# Side-chain swaps in a minibinder against ribosomal RNA large subunit methyltransferase H

The target was ribosomal RNA large subunit methyltransferase H: MAQSFPKVKIIAVGKVKKSWLKEGIALYAKRLPEIEMVEIKDSNKENEADKLLSLISAQDRLVVMAEYGKAYDSIAFANWLGREAFGTLVLFIGGPEGIGDRLRSHQSISLSAMTFPHEIARLVLLEQLYRAKTILNNGSYHK

The starting binder was: MTPEEAVEVIKEVYESDDESLKEDKEILRKAIEAFEDSDDPQLLWLLKVLYNTIDEDEKLRAQ

Folding the sequences together gives this model.
């Protein structure tokens, strides 16, 4: 039975400054009409956590993108997304200070075992979401 | 190439000037070739994503 790619809200801290990253993010975002992207102002990790929590509702499912989170390969990530279709899924990418302490109790996923600049992490997440969509739709991108 | 070396390539590309796209592509191409046999297929794929992203930006600049 085919699973479906969910609607997702990405909340990310800071602006993307590097031009080829902006272009790459835009190209993947264009392929992902299911995704809404919200930018919050770069400050400190605790203020960023407060702002994030103010932007989500009790029905939203918040998952934090963090290196300490559970690691998934692309197929496992696609399967996880296909099963987690209840309500709005919110994926949070922190800023340079990382993830505020009050968010540590929330579910977390790791984009990679390695630490990347947060602007790279945003591109990585979009690529992985697109890959997951193609896996769920039996597309050829994943190869 | 080791995973740590591949991460350093990614950081180097991230920190380079926007006018270095051809050099960034070449560095990434060499890294992809050197990392191809690694046991880290996700990191290999990330290198390819970055290469393709820069390639697309370069093509848009050239029209």
């Amino acid at each position: 039975m085919a699973q479906s790619f969910p609607k997702v809200k990405i909340i990310a801290v800071g602006k993307v400054k590097k031009s080829w990253l902006k272009e790459g993010i835009a190209l993947y975002a264009k392929r992902l009409p299911e995704i809404e992207m919200v930018e919050i102002k770069d400050s400190n990790k605790e203020n960023e956590a407060d702002k994030l929590l103010s932007l989500i509702s009790a029905q939203d499912r918040l998952v934090v993108m963090a290196e300490y989170g559970k690691a998934y390969d692309s197929i496992a990530f696609a399967n996880w997304l296909g099963r987690e279709a209840f309500g709005t899924l919110v994926l949070f990418i922190g800023g340079p200070e990382g993830i505020g302490d009050r968010l540590r109790s929330h579910q977390s996923i790791s984009l990679s075992a390695m630490t990347f600049p947060h602007e790279i992490a945003r591109l990585v997440l979009l690529e992985q979401l697109y890959r997951a969509k193609t896996i769920l739709n039996n597309g050829s991108y994943h190869k | 190439m080791t995973p740590e070396e591949a991460v350093e390539v990614i950081k180097e590309v991230y920190e380079s000037d926007d006018e270095s796209l051809k050099e960034d592509k070449e560095i990434l191409r060499k890294a992809i070739e050197a990392f191809e046999d690694s046991d880290d297929p996700q990191l290999l794929w990330l290198l390819k994503v970055l290469y393709n992203t820069i390639d697309e930006d370069e093509k848009l600049r050239a029209q």

All structures and binding effects described here were computed, and none were measured.

## Along binder helices 1 and 3

With E4I/T53Y, the complex was predicted to form less readily than with the starting design. Binder E4 had only grazed target M114, while T53 had rested against target G24. The mutant could not be placed reliably. A tyrosine may be too bulky so close to the target helix, though neither swap was tested alone.

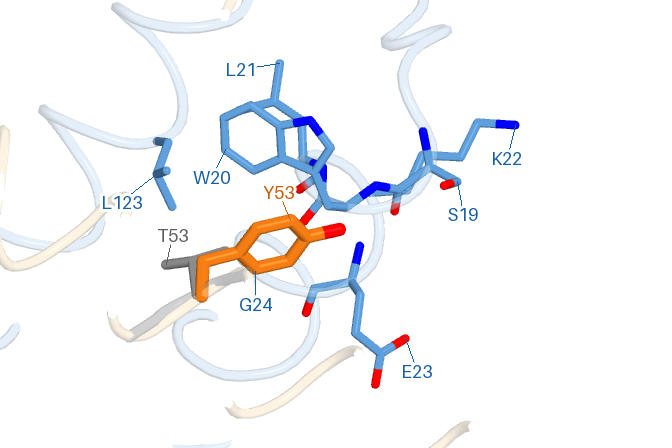
T53Y overlaid on the earlier pose near target W20, G24 and L123, with the old side chain gray, the new one orange and target residues blue. The close-ups each come from a single predicted structure, whose polar contacts are dashed; only those that persist from model to model count as bonds in the text.

K11Y/W45R seemed to help predicted binding, and this mutant became the best design so far. Where K11 had hardly reached target T115, Y11 hydrogen-bonded to its backbone and lay against target F116 and P117. R45 traded tryptophan's contacts with target E127 and Y141 for a hydrogen bond to target S74, staying beside the target's like-charged R131. The tyrosine's added packing is a plausible explanation, but the swaps came together.

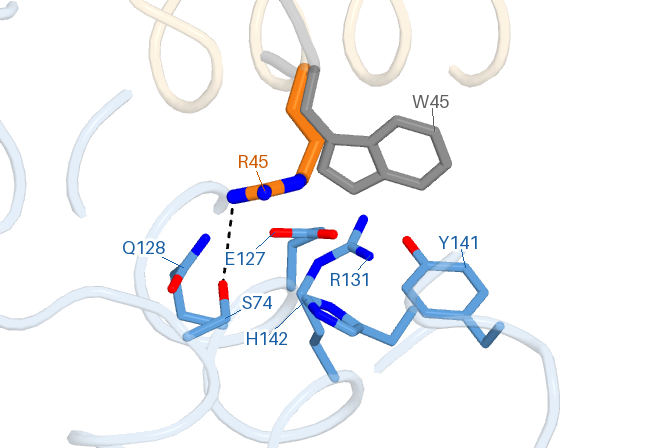
W45R beside target S74, E127, R131 and Y141.

With Y14F/S16W, the binder was expected to bind worse than the best design so far. F14 kept the ring packing but lacked the hydroxyl that had bonded to target E119. W16 merely preserved a backbone hydrogen bond to target K18, and binder D18 lost its salt bridge to that lysine.

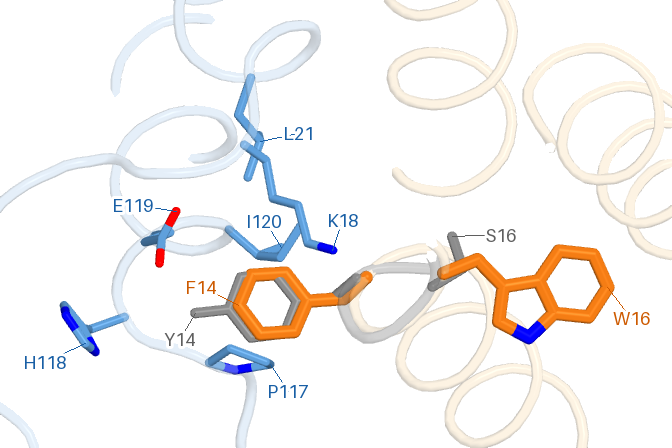
Y14F/S16W near target K18, P117 and E119.

I54Y was a predicted loss for binding. The tyrosine stayed against target W20 and added a hydrogen bond to it, but binder helix 1 lost contacts with target M114, F116 and I120. The larger ring may have disturbed how the binder sat.

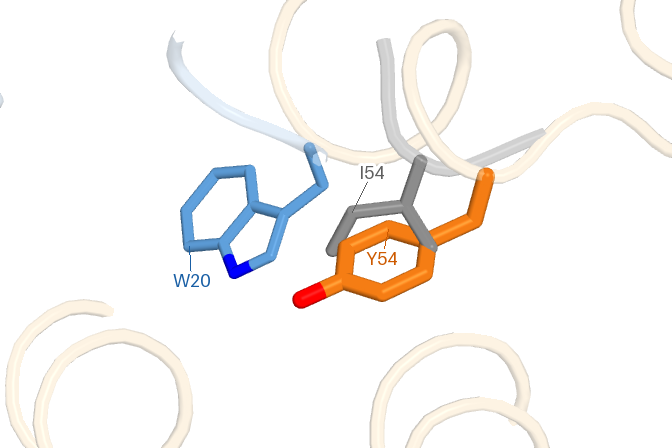
I54Y beside target W20.

After V7K/I54F, the modelled complex formed less readily. Binder position 7 moved from target M114 to F116, bringing a charge to a greasy patch. F54 still touched target W20, but binder E4 and I10 lost their packing, as with Y54, again suggesting that a ring fits poorly here.

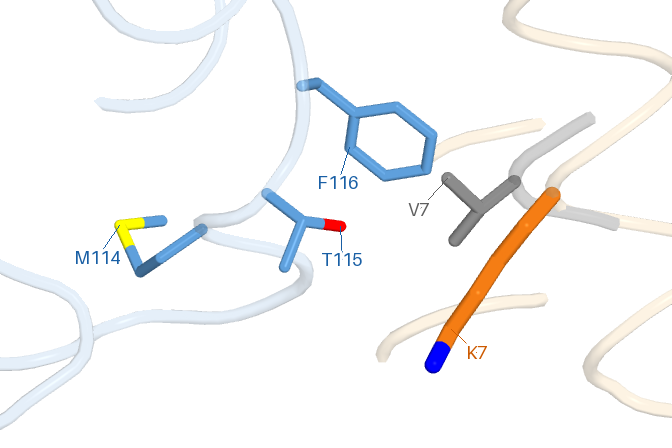
V7K near target M114, T115 and F116.

E4F/V49R appeared to hurt computed binding. F4 still met target M114, while R49 gained a hydrogen bond to target Y28 and gave up valine's packing against target E127. These modest changes do not clearly explain the decline.

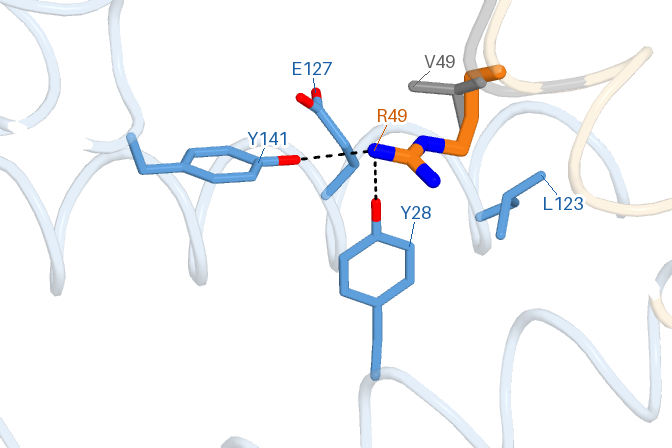
V49R among target Y28, L123 and E127.

Given D18A/D57P, the binder was predicted to bind worse. Alanine gave up D18's links to target K18 and S19, and P57 kept only packing against target E23, losing S19 and W20. Proline also lacks a backbone hydrogen-bond donor and may have distorted binder helix 3.

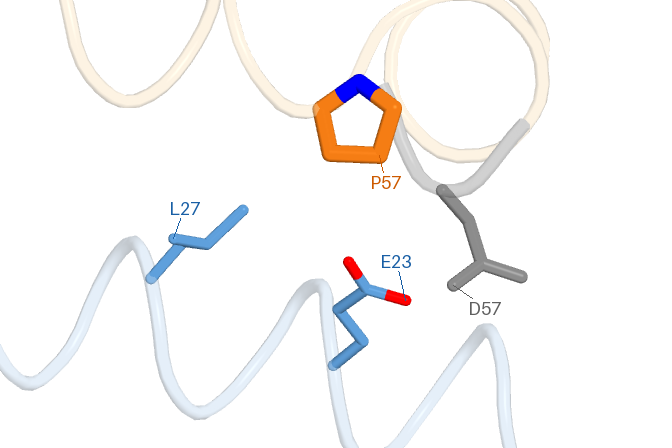
D57P near target E23 and L27, with the old binder overlaid on the new pose.

V7M/Y14W was roughly binding-neutral in the prediction and was not kept. M7 reached target F116 as well as M114, but W14 lost the hydrogen bond to target E119 and the packing against target L21. Neighbouring binder residues lost contacts too, so gains and losses may have cancelled.

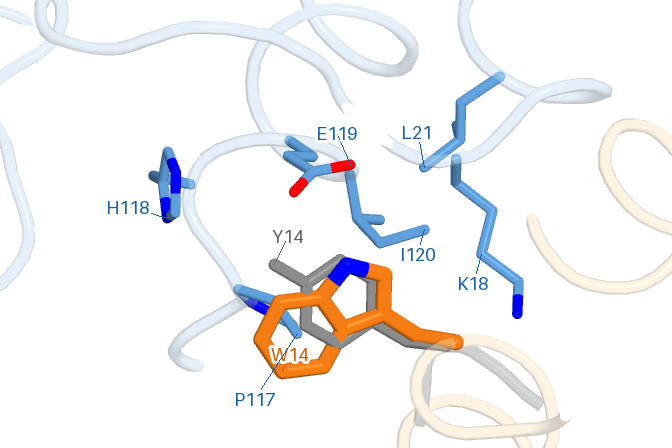
Y14W among target L21, P117, E119 and I120.

With R45D/I54Y, the complex was expected to form far less readily. No dependable structure emerged to show what became of the contacts with target S74, R131 and W20. Since I54Y alone had cost less, R45D probably added to the damage, perhaps by placing an acid near target E127.

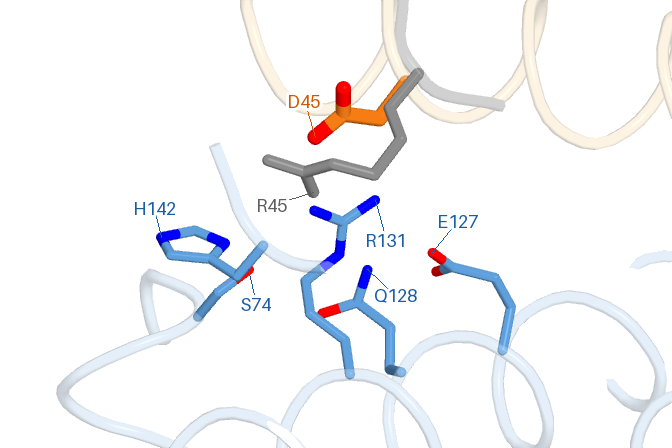
R45D near target S74, E127 and R131.

## The target's F116 loop and the helix around W20

L43F seemed to matter little for predicted binding, and leucine stayed. Phenylalanine kept the contact with target F116 and extended to M114, a reminder that touching more surface need not improve a design.

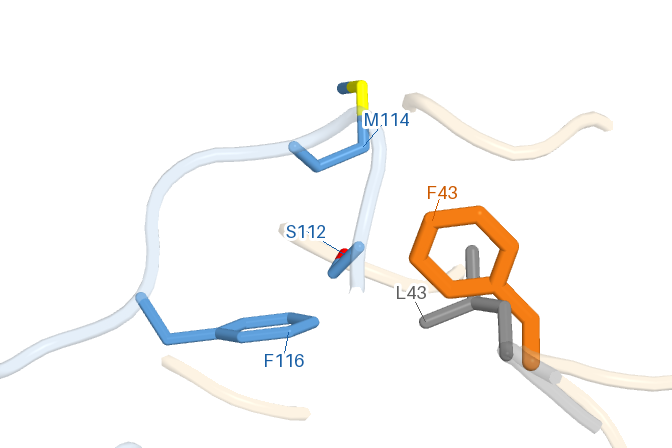
L43F beside target M114 and F116.

With D18Q/V49F, the binder was modelled to bind about equally well, and neither swap was carried forward. Q18 replaced the salt bridge to target K18 with packing and hydrogen-bonded to the target backbone at K17 and S19. F49 added target L123 to its contacts, possibly offsetting packing lost elsewhere at target M114 and F116.

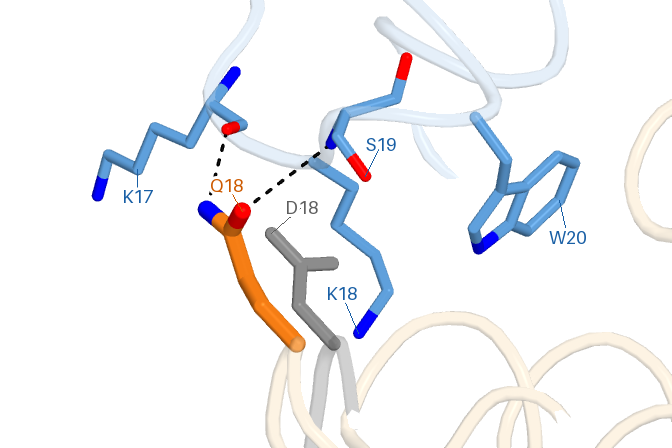
D18Q near target K17, K18 and S19.

R45P/R61F was a loss for computed binding. P45 dropped the hydrogen bond to target S74 and only brushed target E127 and R131, while F61 lost the bond to target S19 without finding a lasting replacement. Proline may also have strained the binder helix.

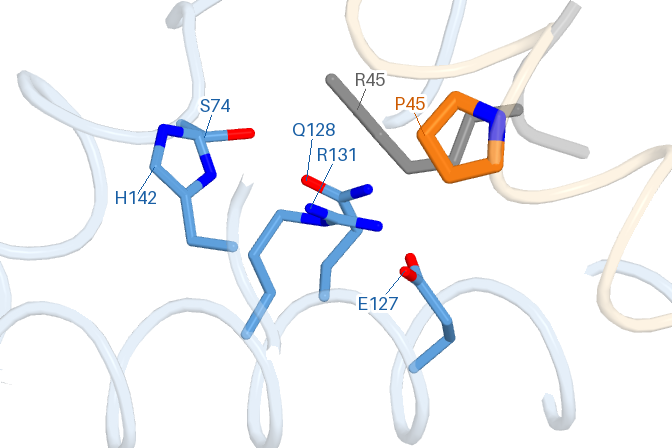
R45P near target S74, E127 and R131.

After L50R, the complex was predicted to form less readily. Arginine still lay against target W20, but the binder shifted, and its Y11 lost the hydrogen bond to target T115. This hydrophobic spot probably could not take a long, charged side chain without rearranging.

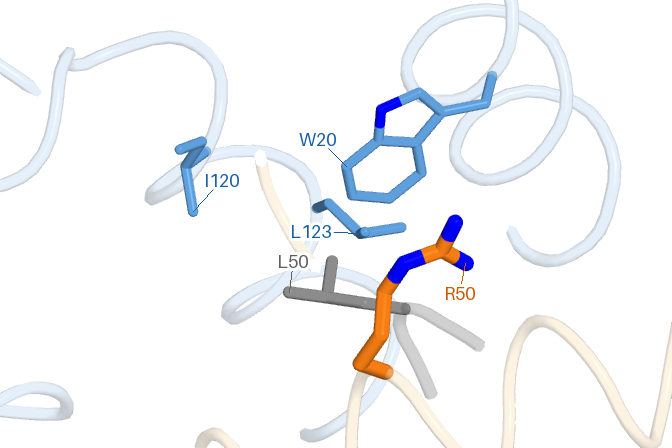
L50R among target W20, I120 and L123.

Y11Q/Y14F seemed to hurt modelled binding. Q11 kept target P117 but let go of T115 and F116, and F14 again lacked the hydrogen bond to target E119. Either missing tyrosine could account for the result.

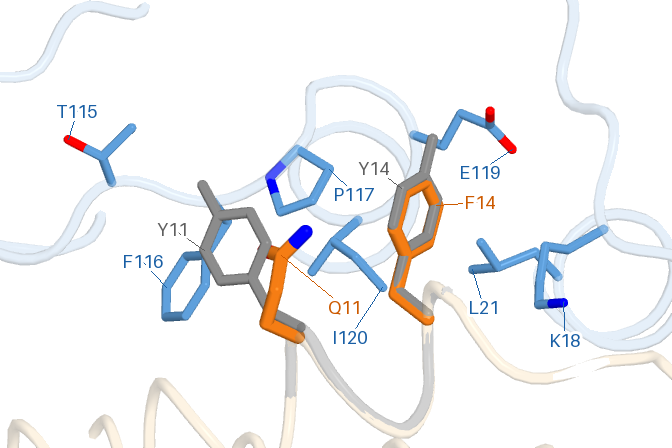
Y11Q/Y14F near target T115, F116, P117 and E119.

Carrying E4R/L43F, the binder was expected to bind worse. R4 scarcely reached target M114, where glutamate had packed, and binder Y11 lost contact with target F116. F43 again spanned target M114 and F116. Because L43F alone had been neutral, E4R was the likelier cause.

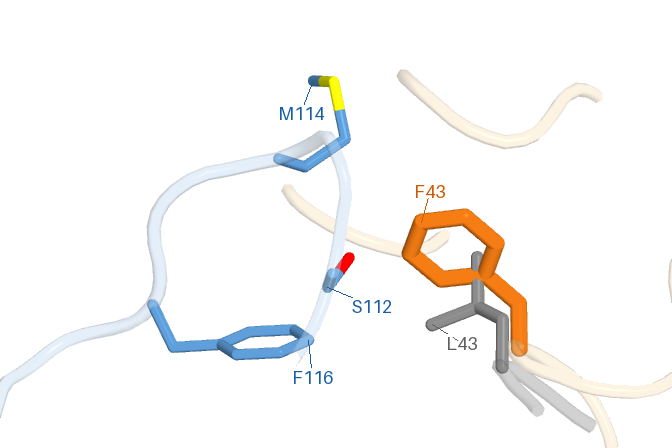
L43F near target S112, M114 and F116.

## Binder helix 3 and the target surface around E23

D57V was a large predicted gain for binding and gave the new best design so far. Aspartate had hydrogen-bonded to target S19, but it held a negative charge beside target E23. Valine kept the packing against target W20 and E23, and binder R61 gained a salt bridge to E23. Replacing the repulsive charge with a compact hydrophobic group apparently outweighed the lost polar contacts, including binder D18's salt bridge to target K18.

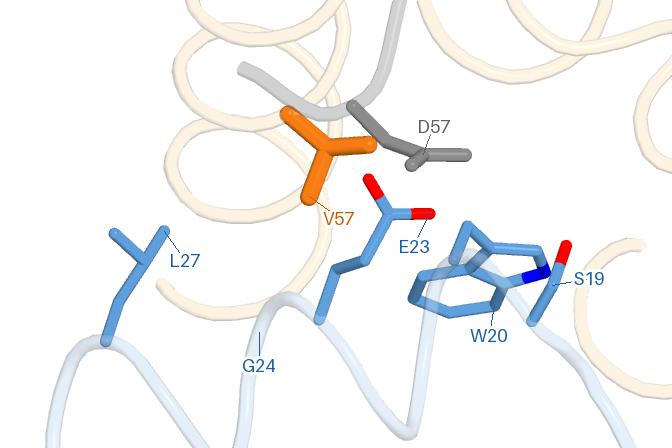
D57V beside target S19, W20 and E23.

With Y11E/V57R, the modelled complex formed far less readily. E11 made no lasting contact where tyrosine had covered target F116 and P117. R57 kept its packing and formed a salt bridge to target E23, but binder R61 lost its bond to target S19. The missing ring may have mattered most, though the swaps were not separated.

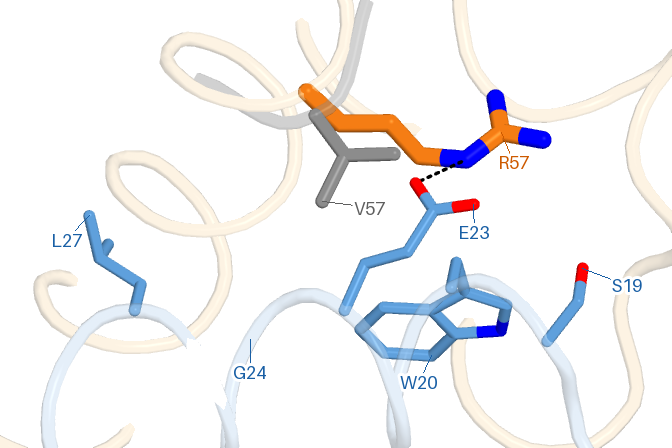
V57R beside target S19, W20 and E23.

R61E appeared to hurt predicted binding. Arginine had offered a hydrogen bond to target S19 and a salt bridge to target E23. Glutamate lost both and set a like charge beside E23, probably recreating the kind of repulsion seen with binder D57.

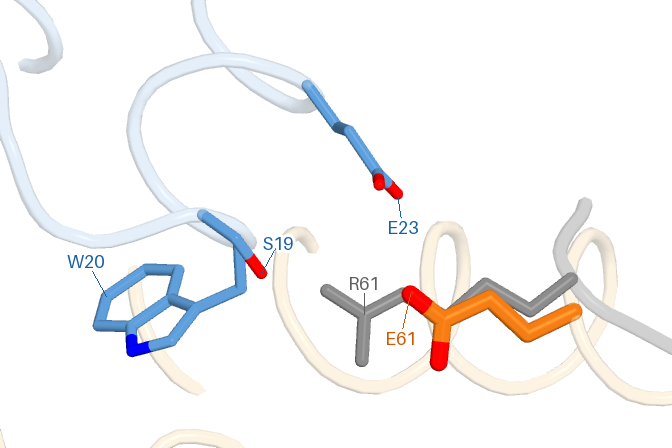
R61E near target S19, W20 and E23.

With L46I/E56Q, the binder was predicted to bind better, and both swaps were kept. I46 touched target F116 and V124 just as leucine had. Q56 exchanged a salt bridge to target R31 for hydrogen bonds to target Y28 and R31. Either a snugger fit or the amide's link to both residues could explain the gain.

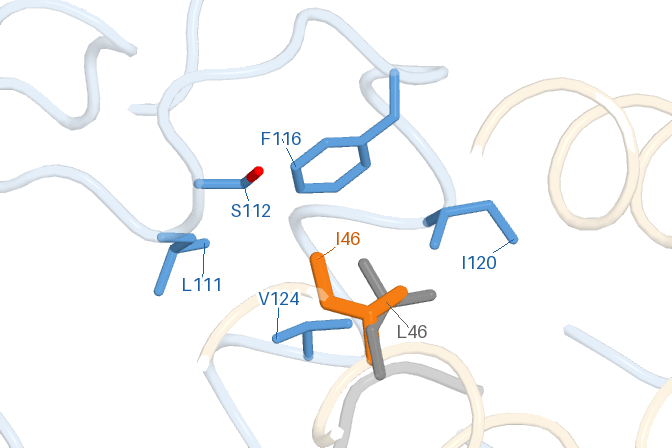
L46I among target F116, I120 and V124.

## The whole interface

The best design overall carried K11Y/W45R/L46I/E56Q/D57V. It ranked far above the start in predicted binding, with a confidently modelled interface.

Its sequence was: MTPEEAVEVIYEVYESDDESLKEDKEILRKAIEAFEDSDDPQLLRILKVLYNTIDQVEKLRAQ

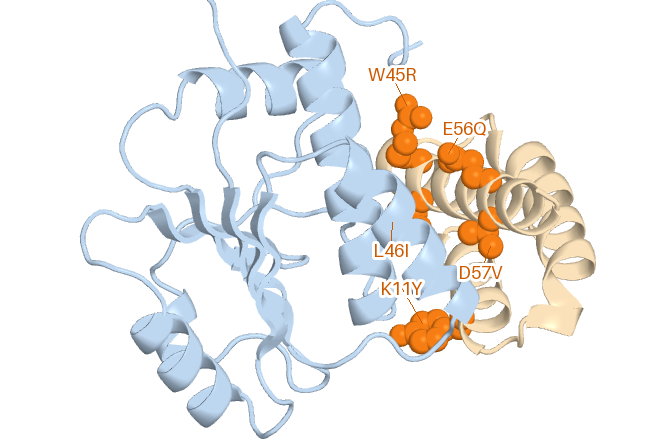
The final complex, with the target pale blue, the binder pale orange and the side chains that differ from the start as orange spheres.

On binder helix 1, the predictions favored two tyrosines: Y11 over target F116 and P117, and Y14 against target P117 and I120, with its hydroxyl bonded to target E119. On helix 3, they favored moderately sized hydrophobic residues. Binder I46 and V49 covered the patch around target V124, while L50, I54 and V57 gathered around target W20, and the small T53 fitted against target G24.

At the polar edges, the favored design paired binder Q56 with target Y28 and R31, and a positive R61 with target E23. It also carried R45, although that swap was never shown to help by itself.

The predictions argued most directly against acids at binder positions 57 and 61, arginine at 50 and tyrosine at 54. Paired swaps also cautioned against acids at 11 or 45, lysine at 7, arginine at 4, bulky rings at 53 or 54, and proline within helix 3.